# Substitutions in a minibinder for a bacterial peptidase A2 domain

The target was a bacterial peptidase A2 domain-containing protein.

Target sequence: MKLYPQVGKWMAHQLLFEKLLTYDVGELGITVTVALKLKEHQSTLTAKIDTGADHCIFERKIGEQLGLQIEAGVPQRFGTATGSFLAYGHDVTLQMADMAFDVMVFFAAEDNFVRNVLGRFGWLDRVVLGLVDYEGKLYLSRYDE

Starting binder sequence: MKFKFKNKKGDRSLQLKDLVRGIDFFLDNNPDEGKPVRDVVKAIREFLKDNDFDPFSYSVIRTAYLIVREERRLRKQ

Predicted structure:
């Protein structure tokens, strides 16, 4: 009897998103196109979203394309399932769609690291993320101070 | 509080290393247990400003703090 209409909510929560990107569900990884920028240099690449990664980590060659002295950055060793790898932190601008972020990212020390990963610090913690993987839909809004 | 930043006009990578060193020094003198990350990062920014070293955005300082905090946690193991 006390049936007030529920605002959007037979157990629903709502988020509002400014952008919708699509990705190919047939490809491995949930990927987006990003640009890394430093001074007059830019490198455009496909990166994989990884909510299990604490940092954004890129191939060495990407940092070299920006003119960076890779080993001059902040050293950090990252663990993997089978070992670890060394990388170096640098601050750059990361651009995705029409959003740009000042961010500390890492570039791998070795040329054989071939993953380009968007992680938590500096990227995921700057957005509200909605993911409908069955449809290949990635919803985004900026959410940072 | 005083800390000598060596690379105020130096290479950006050297400045980032100085940021990490400066944050480590700050935390030696200002425990962060139980404090919200946002509040600690704001305090770090004021410390940097007091030492004429403020070339980085909030996000870069926050990421550097989280790196230093984890390193300090492991050091105490």
């Amino acid at each position: 009897m006390k049936l007030y209409p529920q605002v959007g909510k037979w157990m629903a929560h709502q988020l509002l998103f400014e952008k919708l990107l699509t990705y190919d569900v047939g490809e491995l990884g949930i990927t987006v196109t990003v640009a890394l920028k430093l001074k007059e240099h830019q490198s455009t690449l496909t990166a994989k979203i990884d909510t299990g990664a604490d940092h954004c980590i890129f191939e060495r060659k990407i940092g070299e394309q920006l003119g960076l002295q890779i080993e001059a950055g902040v050293p950090q060793r990252f663990g993997t399932a089978t070992g670890s790898f060394l990388a170096y932190g640098h601050d750059v601008t990361l651009q995705m769609a029409d959003m740009a972020f000042d961010v500390m990212v890492f570039f791998a020390a070795e040329d054989n690291f071939v993953r380009n990963v968007l992680g938590r610090f500096g990227w995921l913690d700057r957005v509200v993320l909605g993911l409908v993987d069955y449809e290949g839909k990635l919803y985004l809004s900026r959410y940072d101070e | 509080m005083k800390f000598k930043f060596k690379n105020k006009k130096g290479d950006r990578s050297l400045q980032l290393k100085d940021l990490v060193r400066g944050i480590d020094f700050f935390l030696d003198n200002n425990p962060d247990e139980g404090k919200p990350v946002r509040d600690v990062v704001k305090a770090i920014r004021e410390f940097l400003k007091d030492n004429d070293f403020d070339p980085f955005s909030y996000s870069v300082i926050r990421t550097a703090y989280l790196i230093v905090r984890e390193e300090r946690r492991l050091r105490k193991q």

All structures and changes in binding described here were computed, not measured.

## Helix 1 at target Ala72

Round 1 put alanine in place of Ser13 and arginine in place of Lys17 in the binder's helix 1. Ser13 had rested against target Ala72, and Lys17 had hydrogen-bonded to that residue's backbone. Scoring the pair suggested better binding, and the variant became the incumbent, the design on which further substitutions were made. Ala13 kept its contact, while Arg17 lay against target Gly73 and bonded to the backbone from Glu71 to Gly73. Arginine's broad guanidinium group probably suited this backbone, although alanine may also have stabilized the helix.

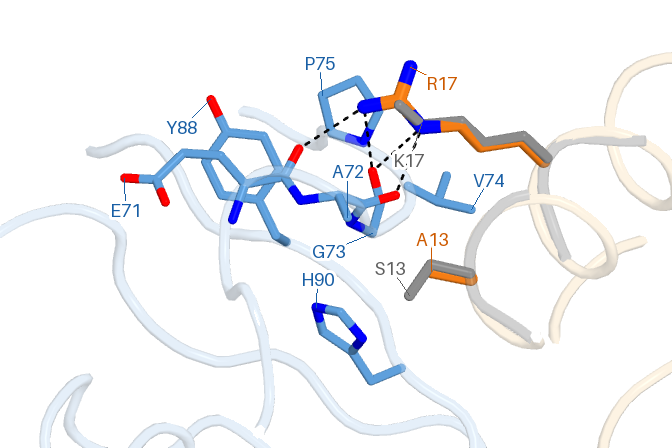
Arginine in place of Lys17 and alanine in place of Ser13 near target Glu71, Ala72 and Gly73, with old side chains gray, new ones orange and target residues blue. The close-ups each come from a single predicted structure, whose polar contacts are dashed; the text goes by what most predictions agree on, which may be fewer bonds.

## The contacts with target aspartates

Round 2 placed lysine at Ser57, a loop residue that grazed target Asp102, and serine at Arg62, which formed a salt bridge from helix 3 to target Asp125. Here predicted binding fell sharply, and the incumbent stood. The variant could not be placed reliably on the target. Loss of the salt bridge was a plausible cause, though Lys57 may have contributed.

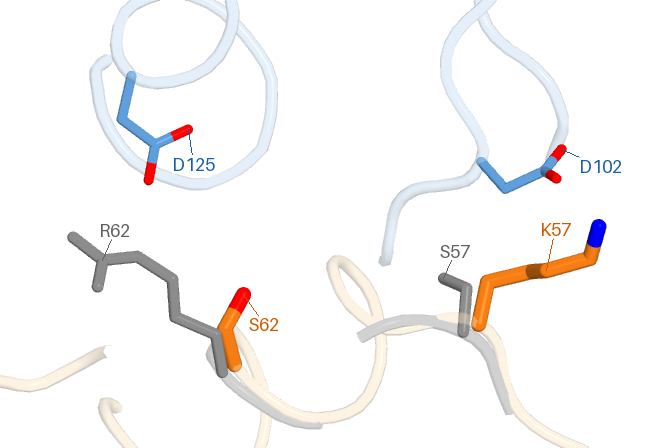
Lysine in place of Ser57 and serine in place of Arg62, with target Asp102 and Asp125.

Round 3 tested glutamate in place of Arg12, the salt-bridge partner of target Asp91, and valine in place of the backbone-binding Arg17. The computed verdict was strongly unfavorable, and no dependable complex emerged. Glutamate would bring a like charge toward Asp91, and valine's side chain cannot donate hydrogen bonds, so either could have been responsible.

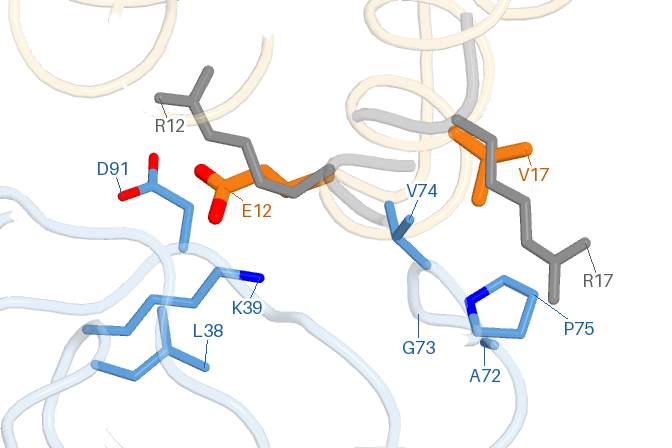
Glutamate in place of Arg12 and valine in place of Arg17, with target Asp91, Ala72 and Gly73.

Round 4 introduced isoleucine in place of Val60, which sat against target Asp91 and Val103, and tyrosine in place of Arg62, the partner of target Asp125. This variant was predicted to reduce affinity and was dropped. Ile60 additionally reached target Asp102 and Met104, but Tyr62 only brushed Asp125, and binder Phe56 left Asp91. The added packing apparently did not make up for the lost interactions.

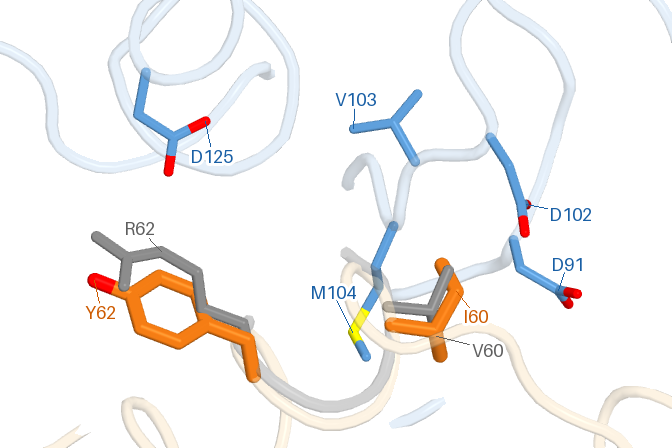
Isoleucine in place of Val60 and tyrosine in place of Arg62, with target Asp91, Val103, Met104 and Asp125.

Round 5 combined leucine in place of Arg12, at target Asp91, with methionine in place of Tyr58, which leaned on target Glu145. Scoring suggested much poorer binding, with no trustworthy binding arrangement. As in round 3, the positive charge facing Asp91 was gone, but its effect could not be separated from that of the accompanying substitution.

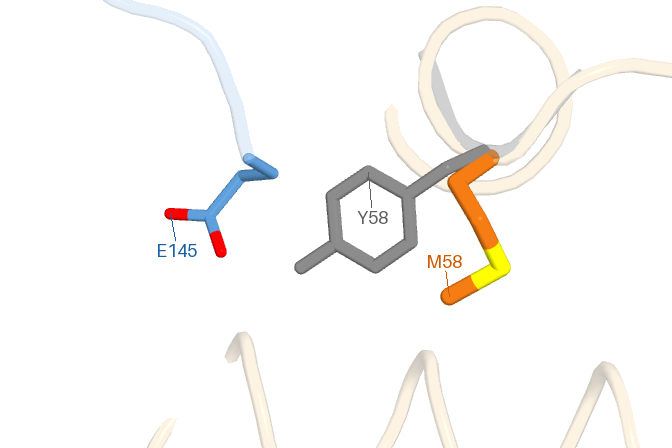
Methionine in place of Tyr58 near target Glu145, with the variant laid onto the earlier design's pose.

## The surfaces at target Val74, Met104 and Phe121

Round 6 put threonine in place of Leu16, which nestled against target Val74, His90 and Met104, and glutamine in place of Ser59, which touched and hydrogen-bonded to target Arg126. Here modelled binding dropped steeply. Gln59 preserved the Arg126 interactions, but Thr16 missed His90, and binder Arg17 lost its bonds to target Glu71 and Ala72. A shorter, more polar residue at 16 may have seated helix 1 less well.

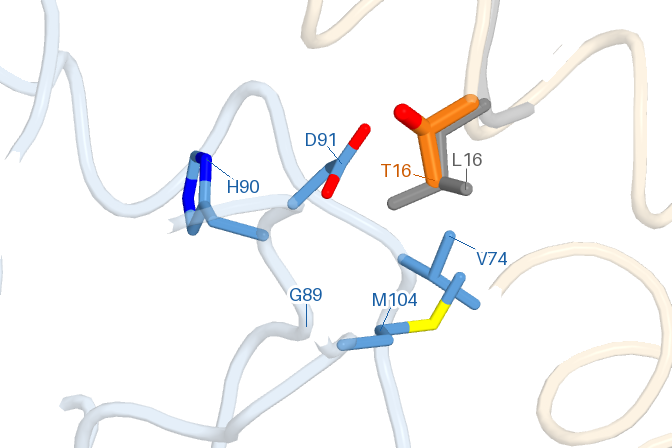
Threonine in place of Leu16, with target Val74, His90 and Met104.

Round 7 tried tyrosine in place of Val20, which contacted target Val74, and lysine in place of Arg38, which bridged from helix 2 to target Glu145. The predicted effect on binding was highly unfavorable. Tyr20 extended to target Met104, while Lys38 scarcely reached Glu145. Binder Ile67 lost Met104 and Arg17 no longer lay against target Gly73, suggesting that the bulky ring displaced its neighbors.

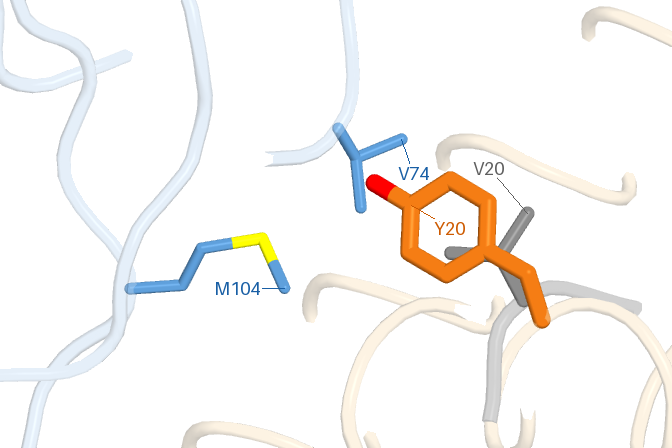
Tyrosine in place of Val20, with target Val74 and Met104.

Round 8 placed histidine at Phe56, a loop residue resting on target Asp91, and isoleucine at Leu66, which met target Phe121. In the modelled complex, the pair greatly reduced affinity. His56 made only marginal contact, and Ile66 stayed on Phe121. Binder Leu16 shifted from target Val74 toward Asp91, and Ile67 lost target His55 and Met104, so the damage seemed to spread through the packing.

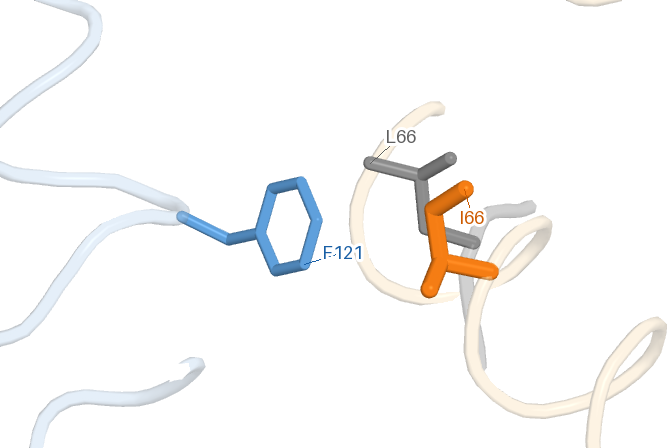
Isoleucine in place of Leu66, with target Phe121.

Round 9 used lysine in place of Arg62, opposite target Asp125, and methionine in place of Leu66, on target Phe121. Scoring indicated better binding, and this variant became the incumbent. Both interactions persisted, and binder Val60 gained contact with target Met104. Lysine retained the charge, and flexible methionine may have fitted the aromatic ring more comfortably, but neither could be credited alone.

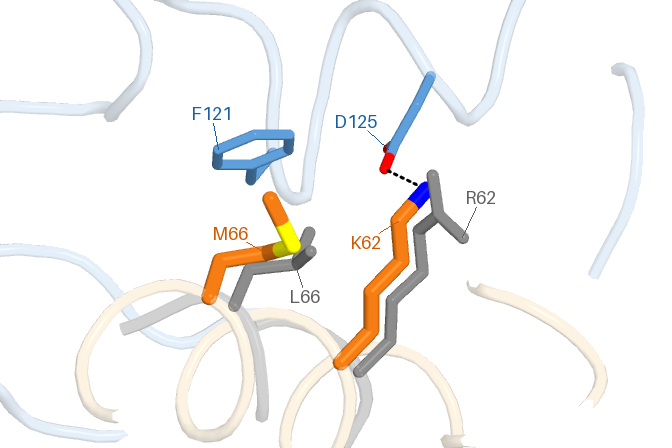
Lysine in place of Arg62 and methionine in place of Leu66, with target Asp125 and Phe121.

Round 10 put glutamine in place of both Leu16, on target Val74, His90 and Met104, and Arg17, along the target's Glu71–Gly73 backbone. Here the substitutions markedly lowered predicted binding. Gln16 traded Val74 for Asp91, and Gln17 bonded only to Ala72. The amides probably reproduced neither leucine's nonpolar fit nor arginine's spread of hydrogen bonds.

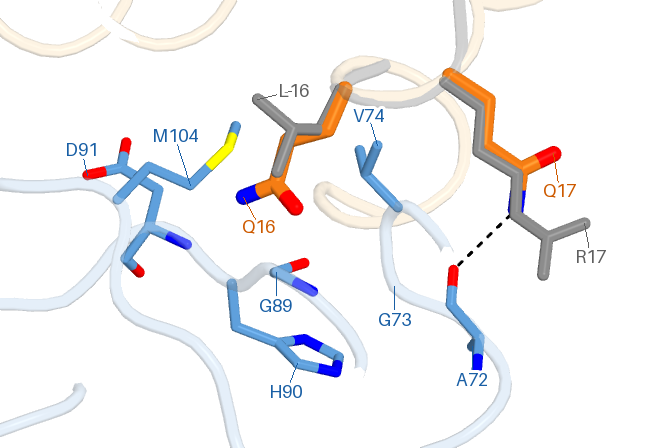
Glutamine in place of Leu16 and Arg17, with target Ala72, Gly73, Val74, His90 and Met104.

## Helix 3 and outlying positions

Round 11 introduced valine in place of Ile67, which touched target His55, Gln76 and Phe106, and glutamine in place of the binder's Glu71, which skimmed target Pro75 and Gln76. The computed verdict was about neutral, and the incumbent was retained. Val67 kept only Phe106, whereas Gln71 hydrogen-bonded to Gln76 and the Pro75 backbone. The new bonds may have offset the reduced packing.

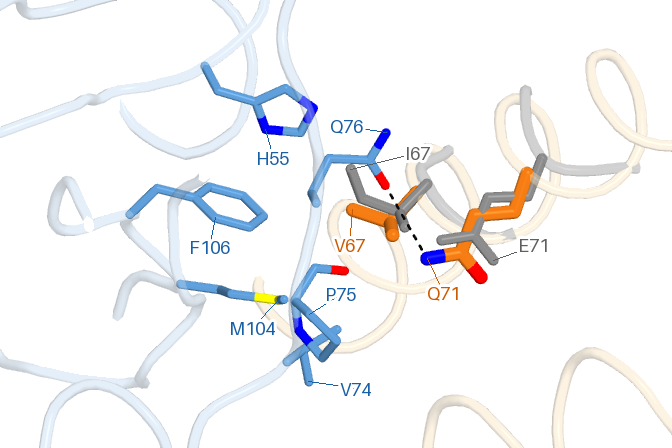
Valine in place of Ile67 and glutamine in place of binder Glu71, with target His55, Pro75, Gln76 and Phe106.

Round 12 tested phenylalanine in place of Val60, seated on target Asp91, Val103 and Met104, and leucine in place of Lys62, paired with target Asp125. The variant was predicted to reduce affinity severely, and its position on the target was uncertain. Leucine could not form the salt bridge, and the ring may have been awkward in valine's space.

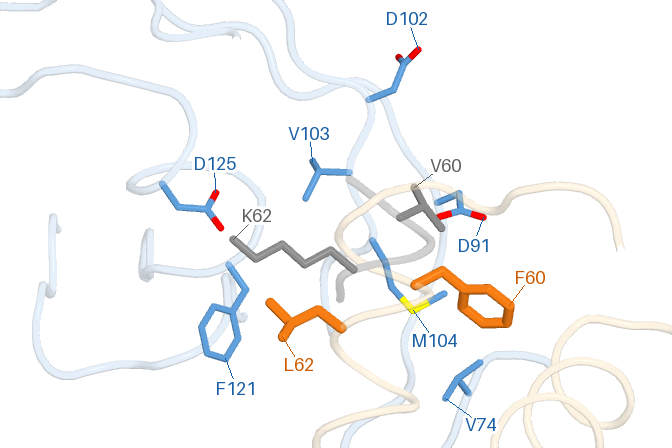
Phenylalanine in place of Val60 and leucine in place of Lys62, with target Asp91, Val103, Met104 and Asp125.

Round 13 placed isoleucine at Thr63, which lay on target Met104, and serine at Ile67, beside target His55, Gln76 and Phe106. Scoring pointed to poorer binding. Ile63 added target Val103 and Phe121, but Ser67 offered only a hydrogen bond to Gln76, and binder Val60 lost Met104. Giving up nonpolar contact at 67 may have outweighed the gains at 63.

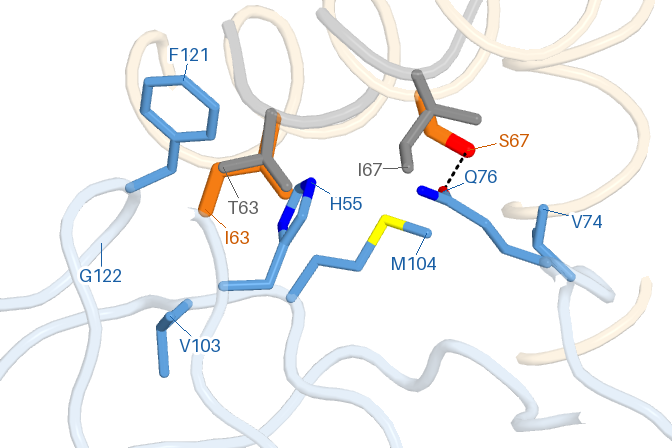
Isoleucine in place of Thr63 and serine in place of Ile67, with target His55, Gln76, Met104 and Phe121.

Round 14 put aspartate in place of Lys4, in a loop, and glutamate in place of Asp50, in helix 2; neither original residue consistently touched the target. Here predicted binding stayed roughly steady, and the incumbent was unchanged. The new residues also made no lasting contact, which probably explained why even a charge reversal was tolerated.

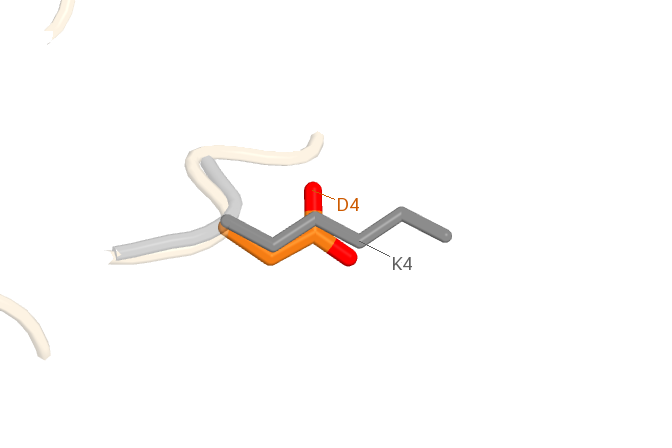
Aspartate in place of Lys4, with no target residue close enough to be drawn.

Round 15 combined aspartate in place of Ser57, at the edge of target Asp102, with arginine in place of Thr63, on target Met104. The modelled verdict was strongly unfavorable, and no reliable complex was obtained. Asp57 may have repelled Asp102, and a long, charged residue at 63 may have fitted poorly against the nonpolar methionine.

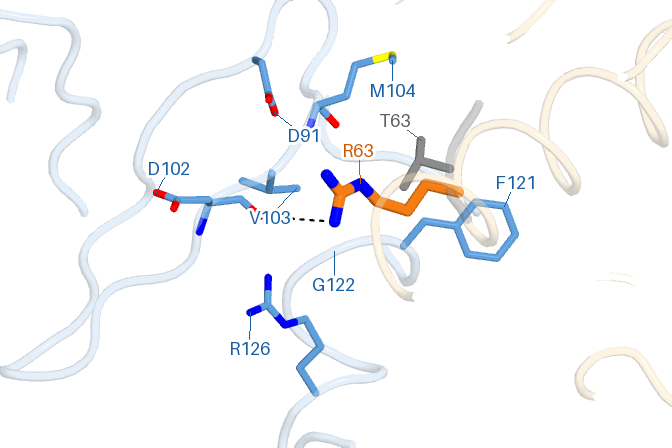
Arginine in place of Thr63, with target Val103, Met104, Phe121 and Arg126.

Round 16 returned to isoleucine in place of Val60, on target Asp91, Val103 and Met104, with tyrosine in place of Lys62, opposite target Asp125. The pair was computed to reduce affinity. Ile60 added target Asp102, while Tyr62 exchanged the salt bridge for contact with target Phe121. As in round 4, extra packing appeared to be a poor replacement for the charge pair.

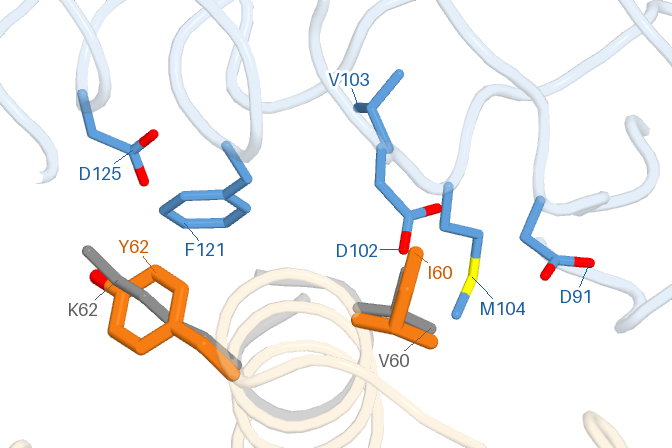
Isoleucine in place of Val60 and tyrosine in place of Lys62, with target Asp102, Met104, Phe121 and Asp125.

## Contacts across the three helices

Round 17 put alanine in place of both Leu16, on target Val74, His90 and Met104, and Arg38, which had no stable target contact in this incumbent. Scoring suggested weaker binding. Ala16 only grazed Val74 and Met104, and Ala38 made no steady contact. The space vacated by leucine was the likelier cause.

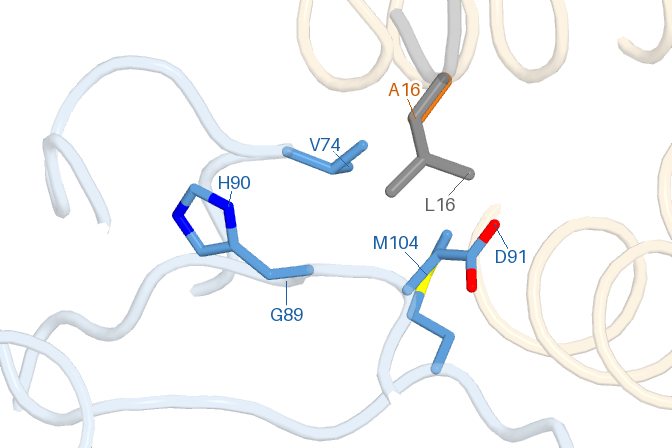
Alanine in place of Leu16, with target Val74, His90 and Met104.

Round 18 placed phenylalanine at both Arg17, on the target's Glu71–Gly73 backbone, and Val60, against target Asp91, Val103 and Met104. Here expected binding fell substantially. Phe60 kept valine's partners, but Phe17 had no persistent contact, and binder Ala13 and Phe56 lost target Ala72 and Asp91, respectively. The missing backbone bonds probably mattered, although bulk at 60 may also have disturbed the fit.

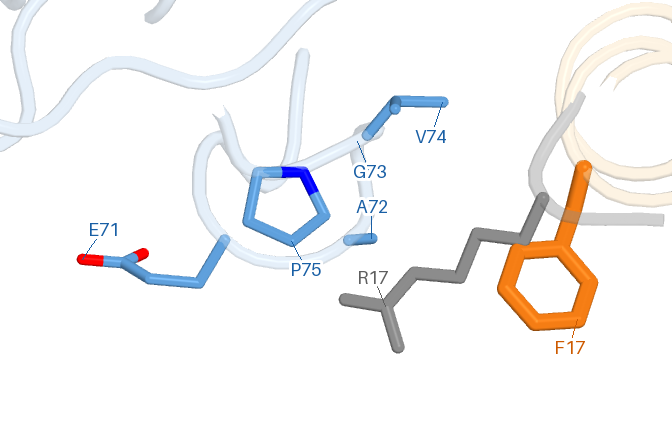
Phenylalanine in place of Arg17, with target Glu71, Ala72 and Gly73.

Round 19 tried leucine in place of Met66, on target Phe121, and glutamate in place of Ile67, against target His55, Gln76 and Phe106. The predicted verdict was very unfavorable, with no credible placement on the target. Earlier incumbents had accommodated Leu66, so a charge beside Phe106 was the more probable cause.

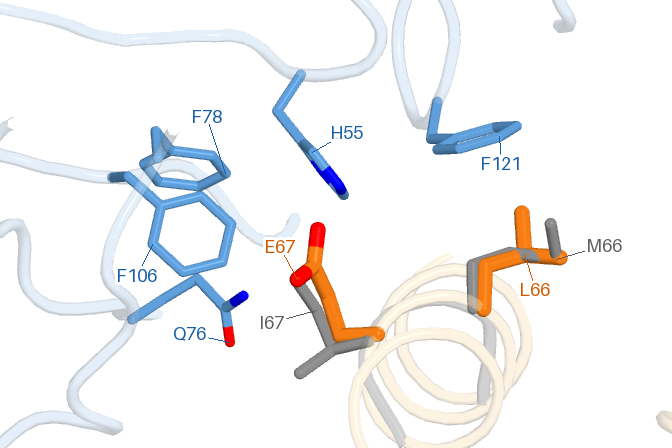
Glutamate in place of Ile67 and leucine in place of Met66 near target His55, Phe106 and Phe121, with the variant laid onto the earlier design's pose.

## The interface as a whole

The best design was the round 9 variant, which carried Ala13, Arg17, Lys62 and Met66. It was predicted to bind far better than the starting design, and its interface was modelled with confidence.

Final binder sequence: MKFKFKNKKGDRALQLRDLVRGIDFFLDNNPDEGKPVRDVVKAIREFLKDNDFDPFSYSVIKTAYMIVREERRLRKQ

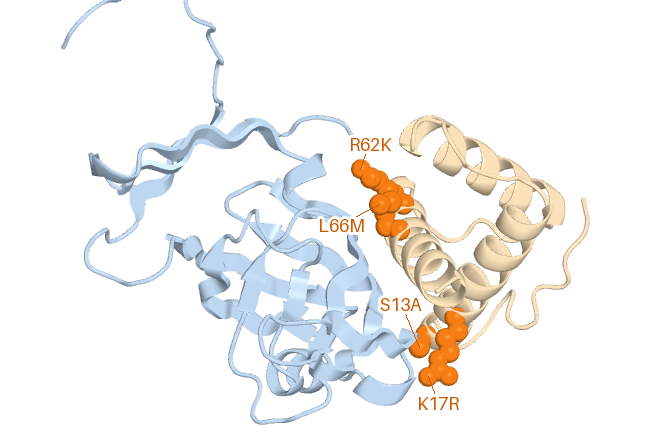
The whole final complex, with the target pale blue, the binder pale orange and the side chains that differ from the start as orange spheres.

Because substitutions came in pairs, the preferences at single positions remained inferences. The predictions favored a nonpolar core: binder Leu16 and the compact Val20 at target Val74, Val60 and Thr63 at target Met104, Met66 on target Phe121, and Ile67 against target Phe106. Valine at 67 was tolerated alongside glutamine at binder position 71.

Around this core, they favored arginine at 12 for target Asp91, lysine or arginine at 62 for target Asp125, and arginine at 17 for the target's Glu71–Gly73 backbone. Binder Ala13, Phe56 and Ser59 completed the interface at target Ala72, Asp91 and Arg126, respectively.

The predictions argued against removing the positive charges at 12, 17 and 62, shrinking Leu16 or making it polar, enlarging Val20 or Val60, and placing charges at 57, 63 or 67. Additional contacts were not enough when existing salt bridges, backbone bonds or close nonpolar packing were lost.